Editing a nanobody against a Streptomyces carrier domain-containing protein

The target was a carrier domain-containing protein from Streptomyces.

Target sequence: MINVRERLLEVLGAKFRIPADHVNDEATLKELDMDSLALVEFTLTVEEEYGATLDEDEVATLNVGQILARITEQVGEGAQ

Starting nanobody, numbered sequentially along the chain: DVQLVESGGGSVQAGGSLRLSCAASGKTSYILFVGWFRQAPGKEREGVAAGLSDLTLIYYADSVKGRFTVSLDNAENTVYLQMNSLKPEDTALYYCAAATILVKKLFNEEEWNYWGQGTQVTVSS

Co-folded model of the target and the binder:
């Protein structure tokens, strides 16, 4: 089975060619050398791989730990 | 392509315990979410416990909170439901579920892609 962080590492490695050993929770996407076009592609990829919504303007300032939190905060108990 | 097989159901007296197992096979590295649902005769299927497959975020139905616990053996791709202090109201067919994308409403069965066949739990007075 996979966790949210492991899937994000696979996305960054496979789609953005960012080695997993360069990624920690304190790293921002800009520090990982992502420009404005890559950030747009990243938010679209996250929607495809997770079904999760991210705001590209917001993610430009976030670190990896904050991005993971933005993904998981979309999970709710779901009143029936 | 994920297959789920539940086991460990049976009959117990009220106050007893059972542990259900859900063995996952196929593309198990794609499983992001796991859940347990149940359906009593004549009732709709309801969520029991569900959340992230690493168990860092798990929600329990109020009716089972404190009595039921989800656990995982990731090496065996097996999810467990430990059921303690069982009541006759817990009598149901119990299903394991999995999803490969985010489940935003955990107890909404329509968001879950993969289901087992169910295992029967019967709790007598």
């Amino acid at each position: 089975m996979i966790n949210v962080r492991e899937r994000l590492l696979e996305v960054l490695g496979a789609k953005f060619r960012i080695p997993a050993d360069h990624v920690n929770d304190e790293a921002t996407l800009k520090e990982l050398d992502m420009d404005s076009l890559a950030l747009v592609e990243f938010t679209l990829t996250v929607e495809e791989e997770y079904g999760a919504t991210l705001d590209e303007d917001e993610v430009a300032t976030l670190n990896v730990g904050q991005i993971l939190a933005r993904i998981t905060e979309q999970v709710g108990e779901g009143a029936q | 392509d994920v297959q789920l097989v539940e086991s460990g159901g049976g009959s117990v007296q009220a106050g007893g315990s059972l542990r259900l197992s859900c063995a996952a096979s196929g593309k198990t590295s794609y499983i992001l979410f796991v859940g347990w649902f149940r359906q009593a005769p004549g009732k709709e299927r309801e969520g029991v416990a569900a959340g992230l497959s690493d168990l860092t975020l798990i929600y329990y139905a109020d009716s089972v909170k404190g009595r039921f616990t989800v656990s995982l053996d990731n090496a065996e791709n097996t999810v467990y439901l430990q059921m303690n202090s069982l009541k006759p109201e817990d009598t149901a067919l119990y299903y394991c579920a999995a999803a490969t994308i985010l489940v935003k409403k955990l107890f909404n069965e329509e968001e879950w892609n993969y289901w087992g066949q169910g295992t029967q739990v019967t709790v007598s007075s």

All structures and binding changes here were computed, not measured, and reflect how a prediction model rated each variant's interface.

Step 1 changed Ala99 to Ser and Leu102 to Ile in the binder's CDR3. Predicted affinity was far lower than for the starting design, which remained the parent. Position 99 made no steady target contact in either form. Ile102 kept the backbone hydrogen bond to target Tyr50 and still lay against Tyr50 and Ile71, but no longer reached target Val75. Binder Lys104 also lost its bond to target Gly51.

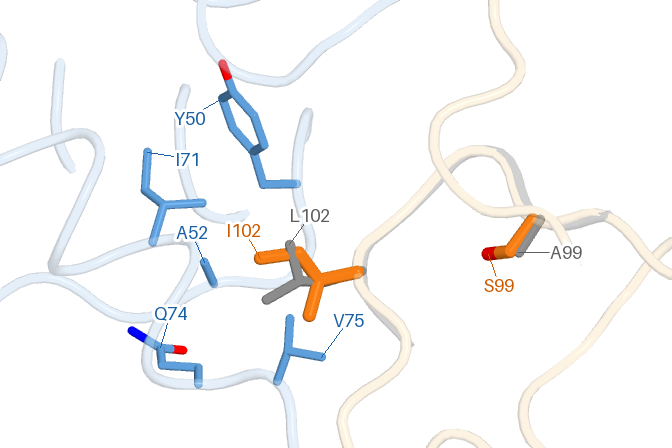
Leu102 to Ile and Ala99 to Ser, with old side chains in gray, new ones in orange, and target residues including Tyr50, Ile71 and Val75 in blue. Throughout, dashed lines are the polar contacts of just the one model drawn; the description keeps to bonds found in a majority of the models.

Step 2 combined Leu57 to Lys in CDR2 with Lys105 to Arg and Leu106 to Val in CDR3. Predicted binding improved, and this variant became the parent. Leu57 had only rested against target Val75, whereas Lys57 also hydrogen-bonded to the backbone of target Thr72 and Val75. Lysine plausibly suits this helix end, where exposed carbonyls can accept bonds from its amine, though the edit was not isolated. Arg105 stayed against target Gly78, and Val106 packed less widely but kept the backbone bonds to target Gly76 and Glu77. Binder Tyr59 gained packing and a hydrogen bond at target Val75.

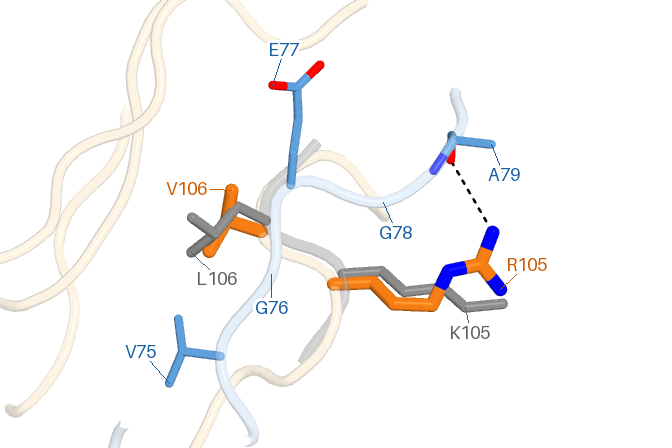
Leu106 to Val and Lys105 to Arg beside target Val75 through Ala79.

In step 3, Thr28 to Ser, Tyr59 to Asp and Arg105 to Asn ranked far lower. The variant could not be placed reliably on the target, so its contacts were unknown. In the parent, Thr28 in CDR1 only grazed target Met1, while Tyr59 in CDR2 lay along target Val75, Gly76 and Glu77. Replacing that ring with a short acid near a glutamate may have been costly.

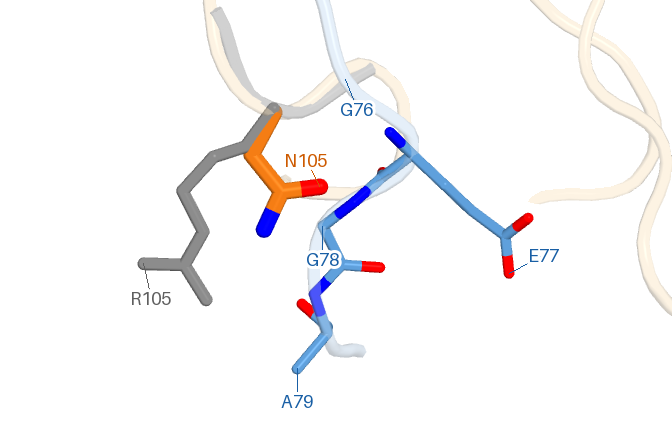
Arg105 to Asn, laid onto the parent's pose, near target Gly76 through Ala79.

Step 4 tried Leu52 to Trp, Thr100 to Ser and Lys104 to Val. The modelled interaction got much weaker, and no dependable binding geometry emerged. Lys104 had hydrogen-bonded to the backbone of target Gly51, which a valine side chain cannot do. Tryptophan might also have crowded the CDR2 site where Leu52 brushed target Val4 and Thr72.

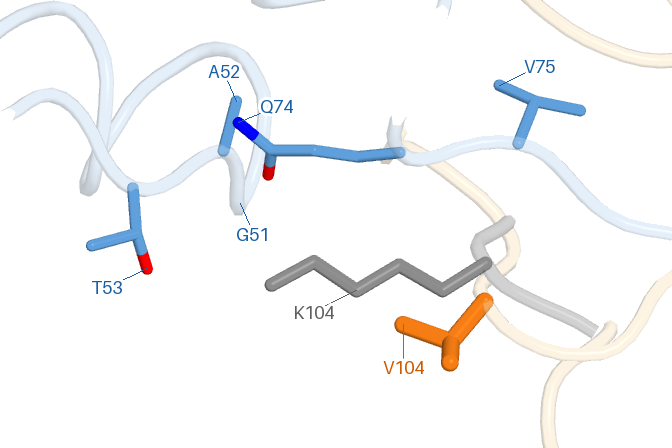
Lys104 to Val, laid onto the parent's pose, near target Gly51, Thr53 and Gln74.

Step 5 paired Tyr30 to Pro in CDR1 with Tyr59 to Trp, and predicted binding was sharply reduced. Pro30 preserved the backbone bond to target Arg7. Trp59 still covered target Val75 and Gly76 and reached Ala79, but lacked tyrosine's hydrogen bond to the Val75 backbone. Binder Lys57 let go of Val75 too, suggesting that the larger ring disturbed its neighbours.

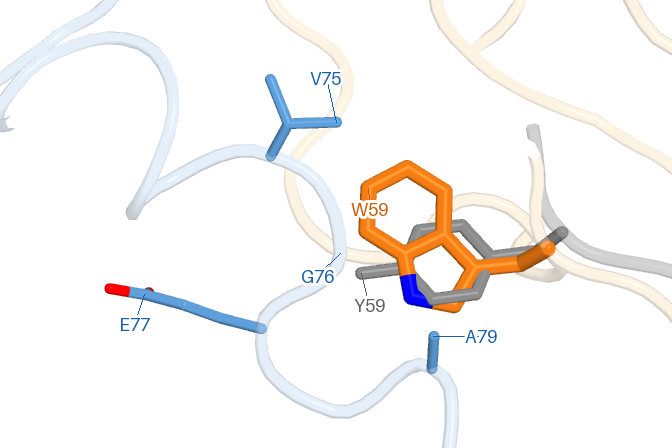
Tyr59 to Trp with target Val75, Gly76, Glu77 and Ala79.

Step 6 made three CDR3 edits: Lys104 to Val, Val106 to Leu and Asn108 to Ala. The variant ranked far below the parent, and its placement was uncertain. Leu106 had been accommodated in the starting design, and Asn108 had no lasting target contact. That left Val104, shared with step 4, as the likeliest cause.

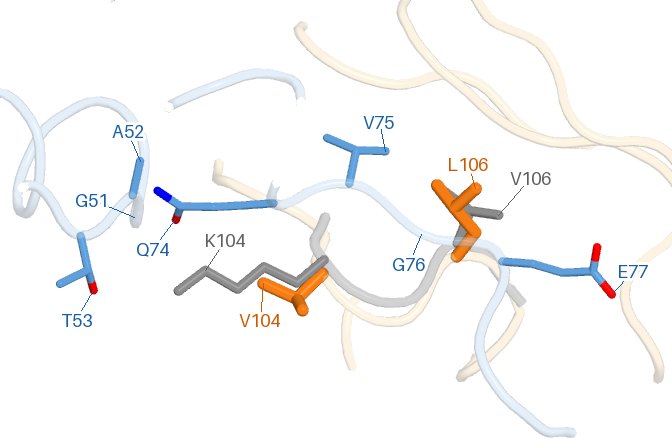
Lys104 to Val and Val106 to Leu, laid onto the parent's pose, near target Gly51 and Gln74 through Glu77.

With Thr28 to Val, Leu102 to Ile and Lys104 to Gln in step 7, predicted affinity was lower. Position 28 remained marginal. Gln104 kept the backbone bond to target Gly76 and leaned on Gln74, but gave up the bond to Gly51. Ile102 again missed target Val75, and binder Lys57 lost its hydrogen bond to that residue.

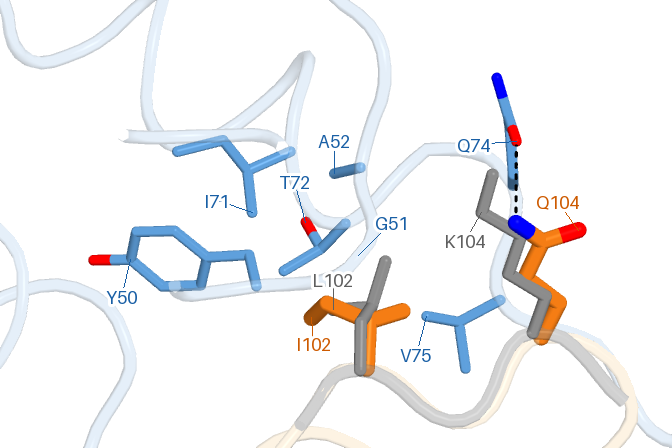
Leu102 to Ile and Lys104 to Gln with target Tyr50, Gly51, Ile71, Gln74 and Val75.

Step 8 changed Asp54 to Ser and Lys57 to Leu in CDR2. Predicted binding fell steeply, leaving no trustworthy model of the complex. Asp54 had sat against target Asn3, and leucine could not supply lysine's hydrogen bonds to target Thr72 and Val75. Either edit could have contributed.

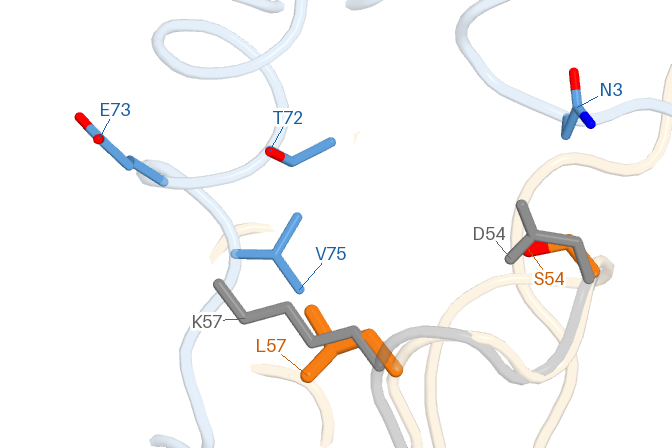
Lys57 to Leu and Asp54 to Ser, laid onto the parent's pose, near target Asn3, Thr72 and Val75.

Step 9 brought Ile31 to Leu, Ser53 to Asn and Arg105 to Pro, and the modelled interaction got weaker. The edited residues' own contacts did not explain this: positions 31 and 53 still held target Met1 and Ile2, and Pro105 still met Gly78. The cost may have been indirect, since binder Lys57 and Tyr59 lost bonds to target Thr72 and Val75, respectively.

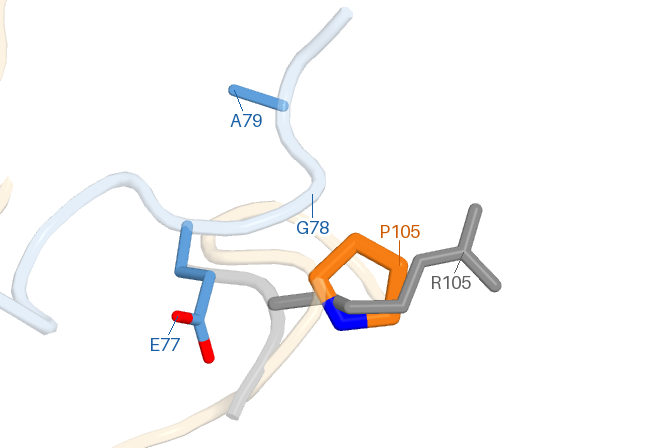
Arg105 to Pro near target Glu77, Gly78 and Ala79, with the parent laid onto the new pose.

In step 10, Phe33 to His, Ile101 to Val and Leu102 to Met gave much lower predicted affinity, with no reliable pose. Phe33 in CDR1 and Leu102 had both touched target Val75, while Ile101 only skimmed target Glu49 and Tyr50. A more polar ring and a more flexible chain may have fitted this hydrophobic patch poorly, but the effects could not be separated.

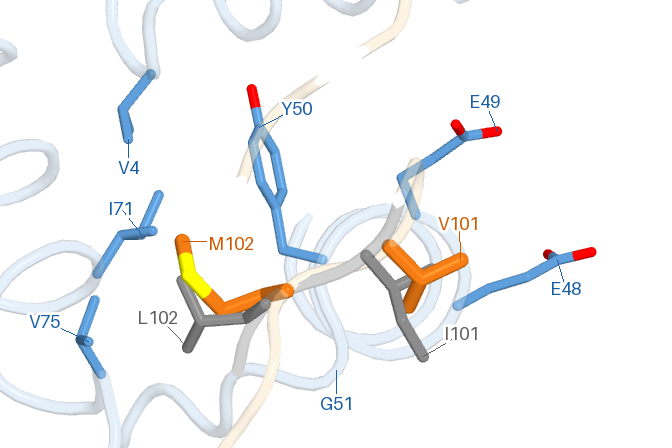
Leu102 to Met and Ile101 to Val with target Glu49, Tyr50, Ile71 and Val75.

Step 11 introduced Leu32 to Trp in CDR1 and Ser53 to Leu in CDR2. It ranked far lower. Trp32 reached target Arg7 and Ile71 but left Ile2 and Asn3. Leu53 stayed against target Met1 but, lacking a hydroxyl, lost the bond to the Ile2 backbone. Both edits appeared to loosen the hold on the target's N-terminus.

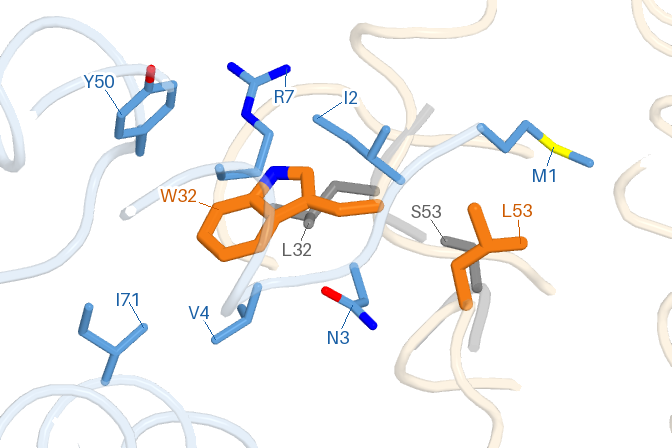
Leu32 to Trp and Ser53 to Leu with target Met1 through Val4, Arg7, Tyr50 and Ile71.

Step 12 tested Phe33 to Tyr, Ser53 to Gly and Arg105 to Tyr. Predicted binding was greatly reduced, and the new contacts could not be read with confidence. Glycine removed the hydroxyl that had bonded to target Ile2, a possible cause, though the tyrosines near target Val75 and Gly78 could also have mattered.

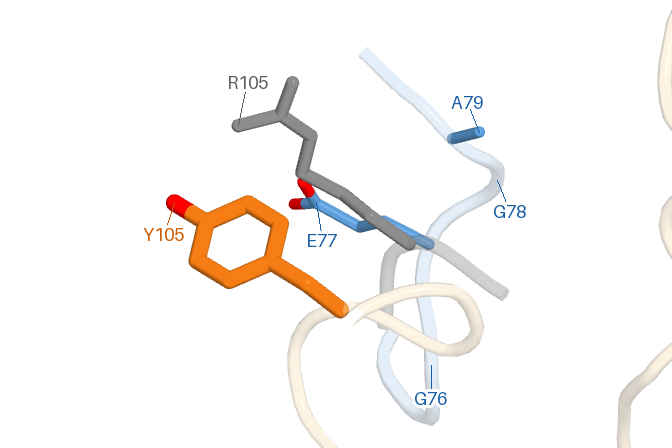
Arg105 to Tyr beside target Gly76 through Ala79.

After Lys57 to Val, Thr100 to Tyr and Val106 to Trp in step 13, the modelled interaction was far weaker. Val57 touched target Val75 but made neither of lysine's hydrogen bonds. Tyr100 kept its backbone bond to target Arg7. Trp106, perhaps too bulky, lost the backbone pairing with target Gly76 and Glu77, and neighbouring binder Phe107 lost its bond to Glu77.

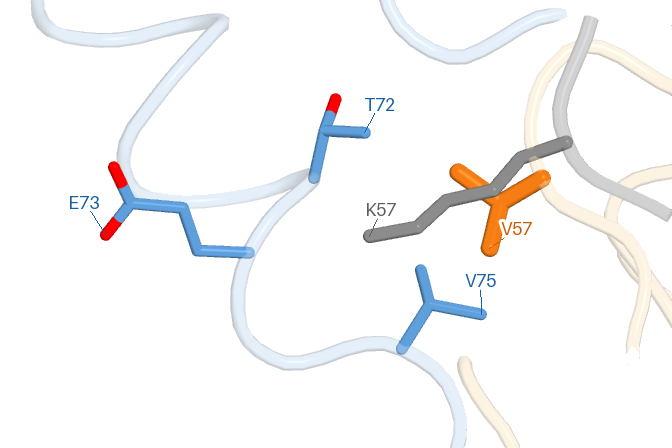
Lys57 to Val with target Thr72, Glu73 and Val75.

Step 14 changed Ile101 to Leu and Lys104 to Arg. Predicted binding was essentially unchanged, so the step 2 design stayed the parent. Leu101 settled against target Tyr50, and Arg104 kept lysine's bonds while adding others to target Thr53 and Gln74. Binder Tyr59 lost its packing against target Val75, and the added contacts brought no net gain.

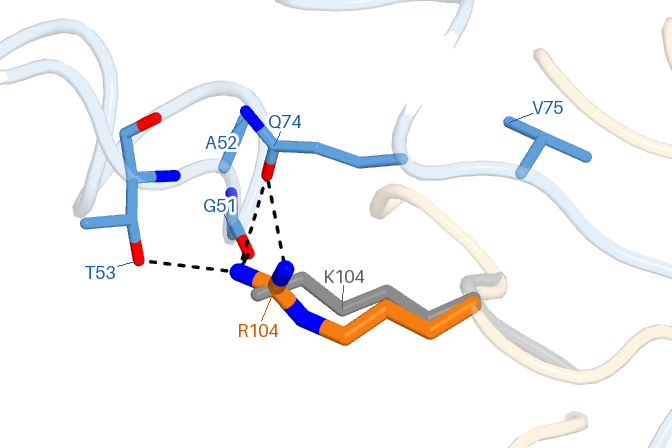
Lys104 to Arg with target Gly51, Thr53 and Gln74.

Step 15 combined Leu32 to His, Phe33 to Tyr and Val103 to Tyr. Predicted affinity dropped a long way, and the binder found no convincing position. Leu32 had nestled among target Ile2, Asn3, Val4 and Tyr50, a largely nonpolar site that probably suited histidine less well. Both tyrosines also added bulk near target Val75.

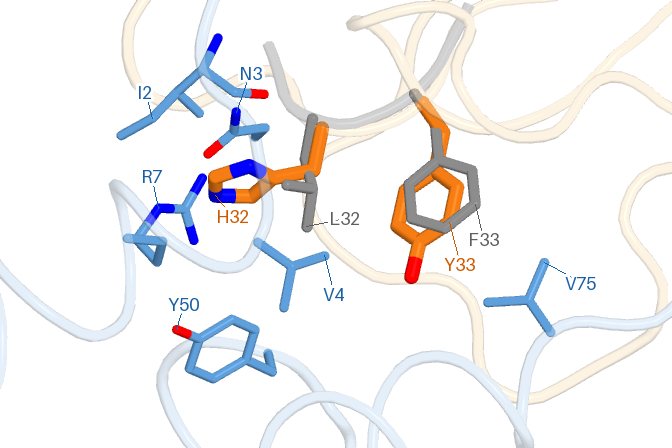
Leu32 to His and Phe33 to Tyr, laid onto the parent's pose, near target Ile2, Val4, Tyr50 and Val75.

Step 16 tried Tyr30 to Asn, Ile101 to Lys and Leu102 to Ile. The variant ranked higher and became the parent. Asn30 kept the backbone bond to target Arg7. Where Ile101 had made only glancing contact, Lys101 lay along target Tyr50 and Gly51 and hydrogen-bonded to the Glu48 backbone, placing another amine at a helix end. Unlike in steps 1 and 7, Ile102 retained target Val75, so its fit seemed to depend on the accompanying edits. Binder Lys104 lost its bond to target Gly51, which was evidently not indispensable.

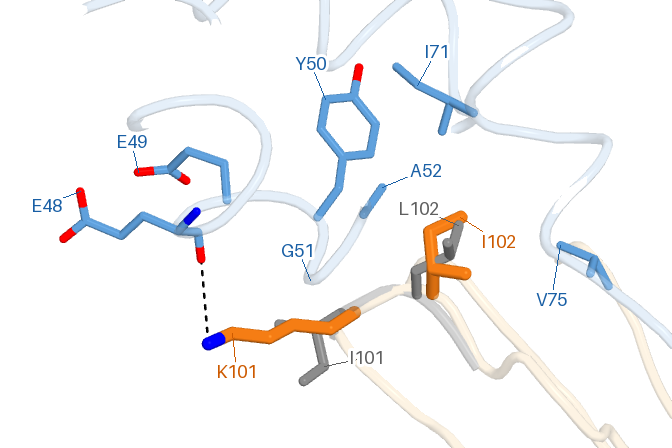
Leu102 to Ile and Ile101 to Lys with target Glu48, Tyr50, Gly51, Ile71 and Val75.

Step 17 paired Phe33 to Ser with Thr56 to Ser in CDR2. The modelled interaction got stronger, and both edits were kept. Neither serine touched the target steadily, although Phe33 had contacted target Val75. Binder Leu52 now packed against target Val4 and Val75, and binder Leu32 against target Tyr50, while a few contacts elsewhere lapsed. Removing the ring may have let these leucines settle closer.

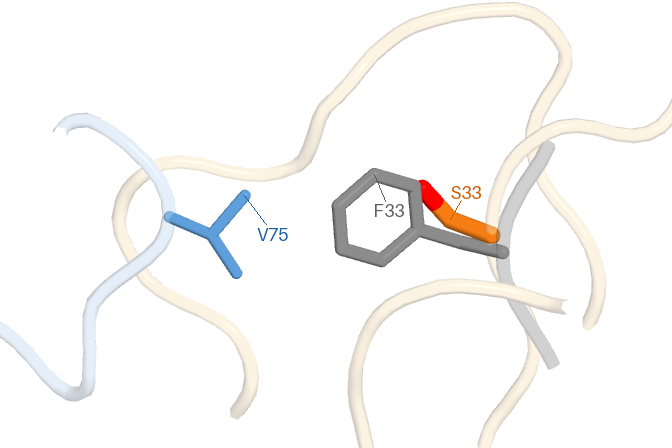
Phe33 to Ser with target Val75.

The step 17 design was the best overall and ranked far higher than the start, with a confidently predicted interface. It carried Tyr30 to Asn, Phe33 to Ser, Thr56 to Ser, Leu57 to Lys, Ile101 to Lys, Leu102 to Ile, Lys105 to Arg and Leu106 to Val.

Final sequence: DVQLVESGGGSVQAGGSLRLSCAASGKTSNILSVGWFRQAPGKEREGVAAGLSDLSKIYYADSVKGRFTVSLDNAENTVYLQMNSLKPEDTALYYCAAATKIVKRVFNEEEWNYWGQGTQVTVSS

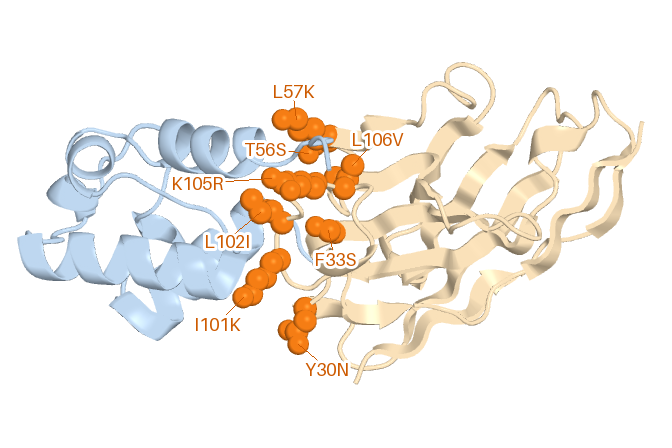
The whole final complex, with the target in pale blue, the binder in pale orange, and side chains that differ from the start as orange spheres.

The predictions favored a binder that enclosed the target's N-terminus and engaged two helix ends, although grouped edits made each preference an inference. Binder Ile31, Val34 and framework Leu72 and Val79 gave target Met1 hydrophobic surroundings, while binder Asn74, Asn77 and the small, polar Ser53 bonded to the N-terminal backbone. Medium aliphatic side chains at binder positions 32, 52 and 102 covered target Val4, Tyr50 and Val75, with a small residue at 33 apparently leaving them room.

At the helix ends, the favored side chains were long, positively charged hydrogen-bond donors: lysine at binder positions 57 and 101, and lysine or arginine at 104. Binder Tyr59 and a modest aliphatic residue at 106 held the target's tail from Val75 onward. The predictions argued against variants with tryptophan at 32, 52, 59 or 106, histidine or tyrosine at 33, or no side-chain donor at 53, 57 or 104.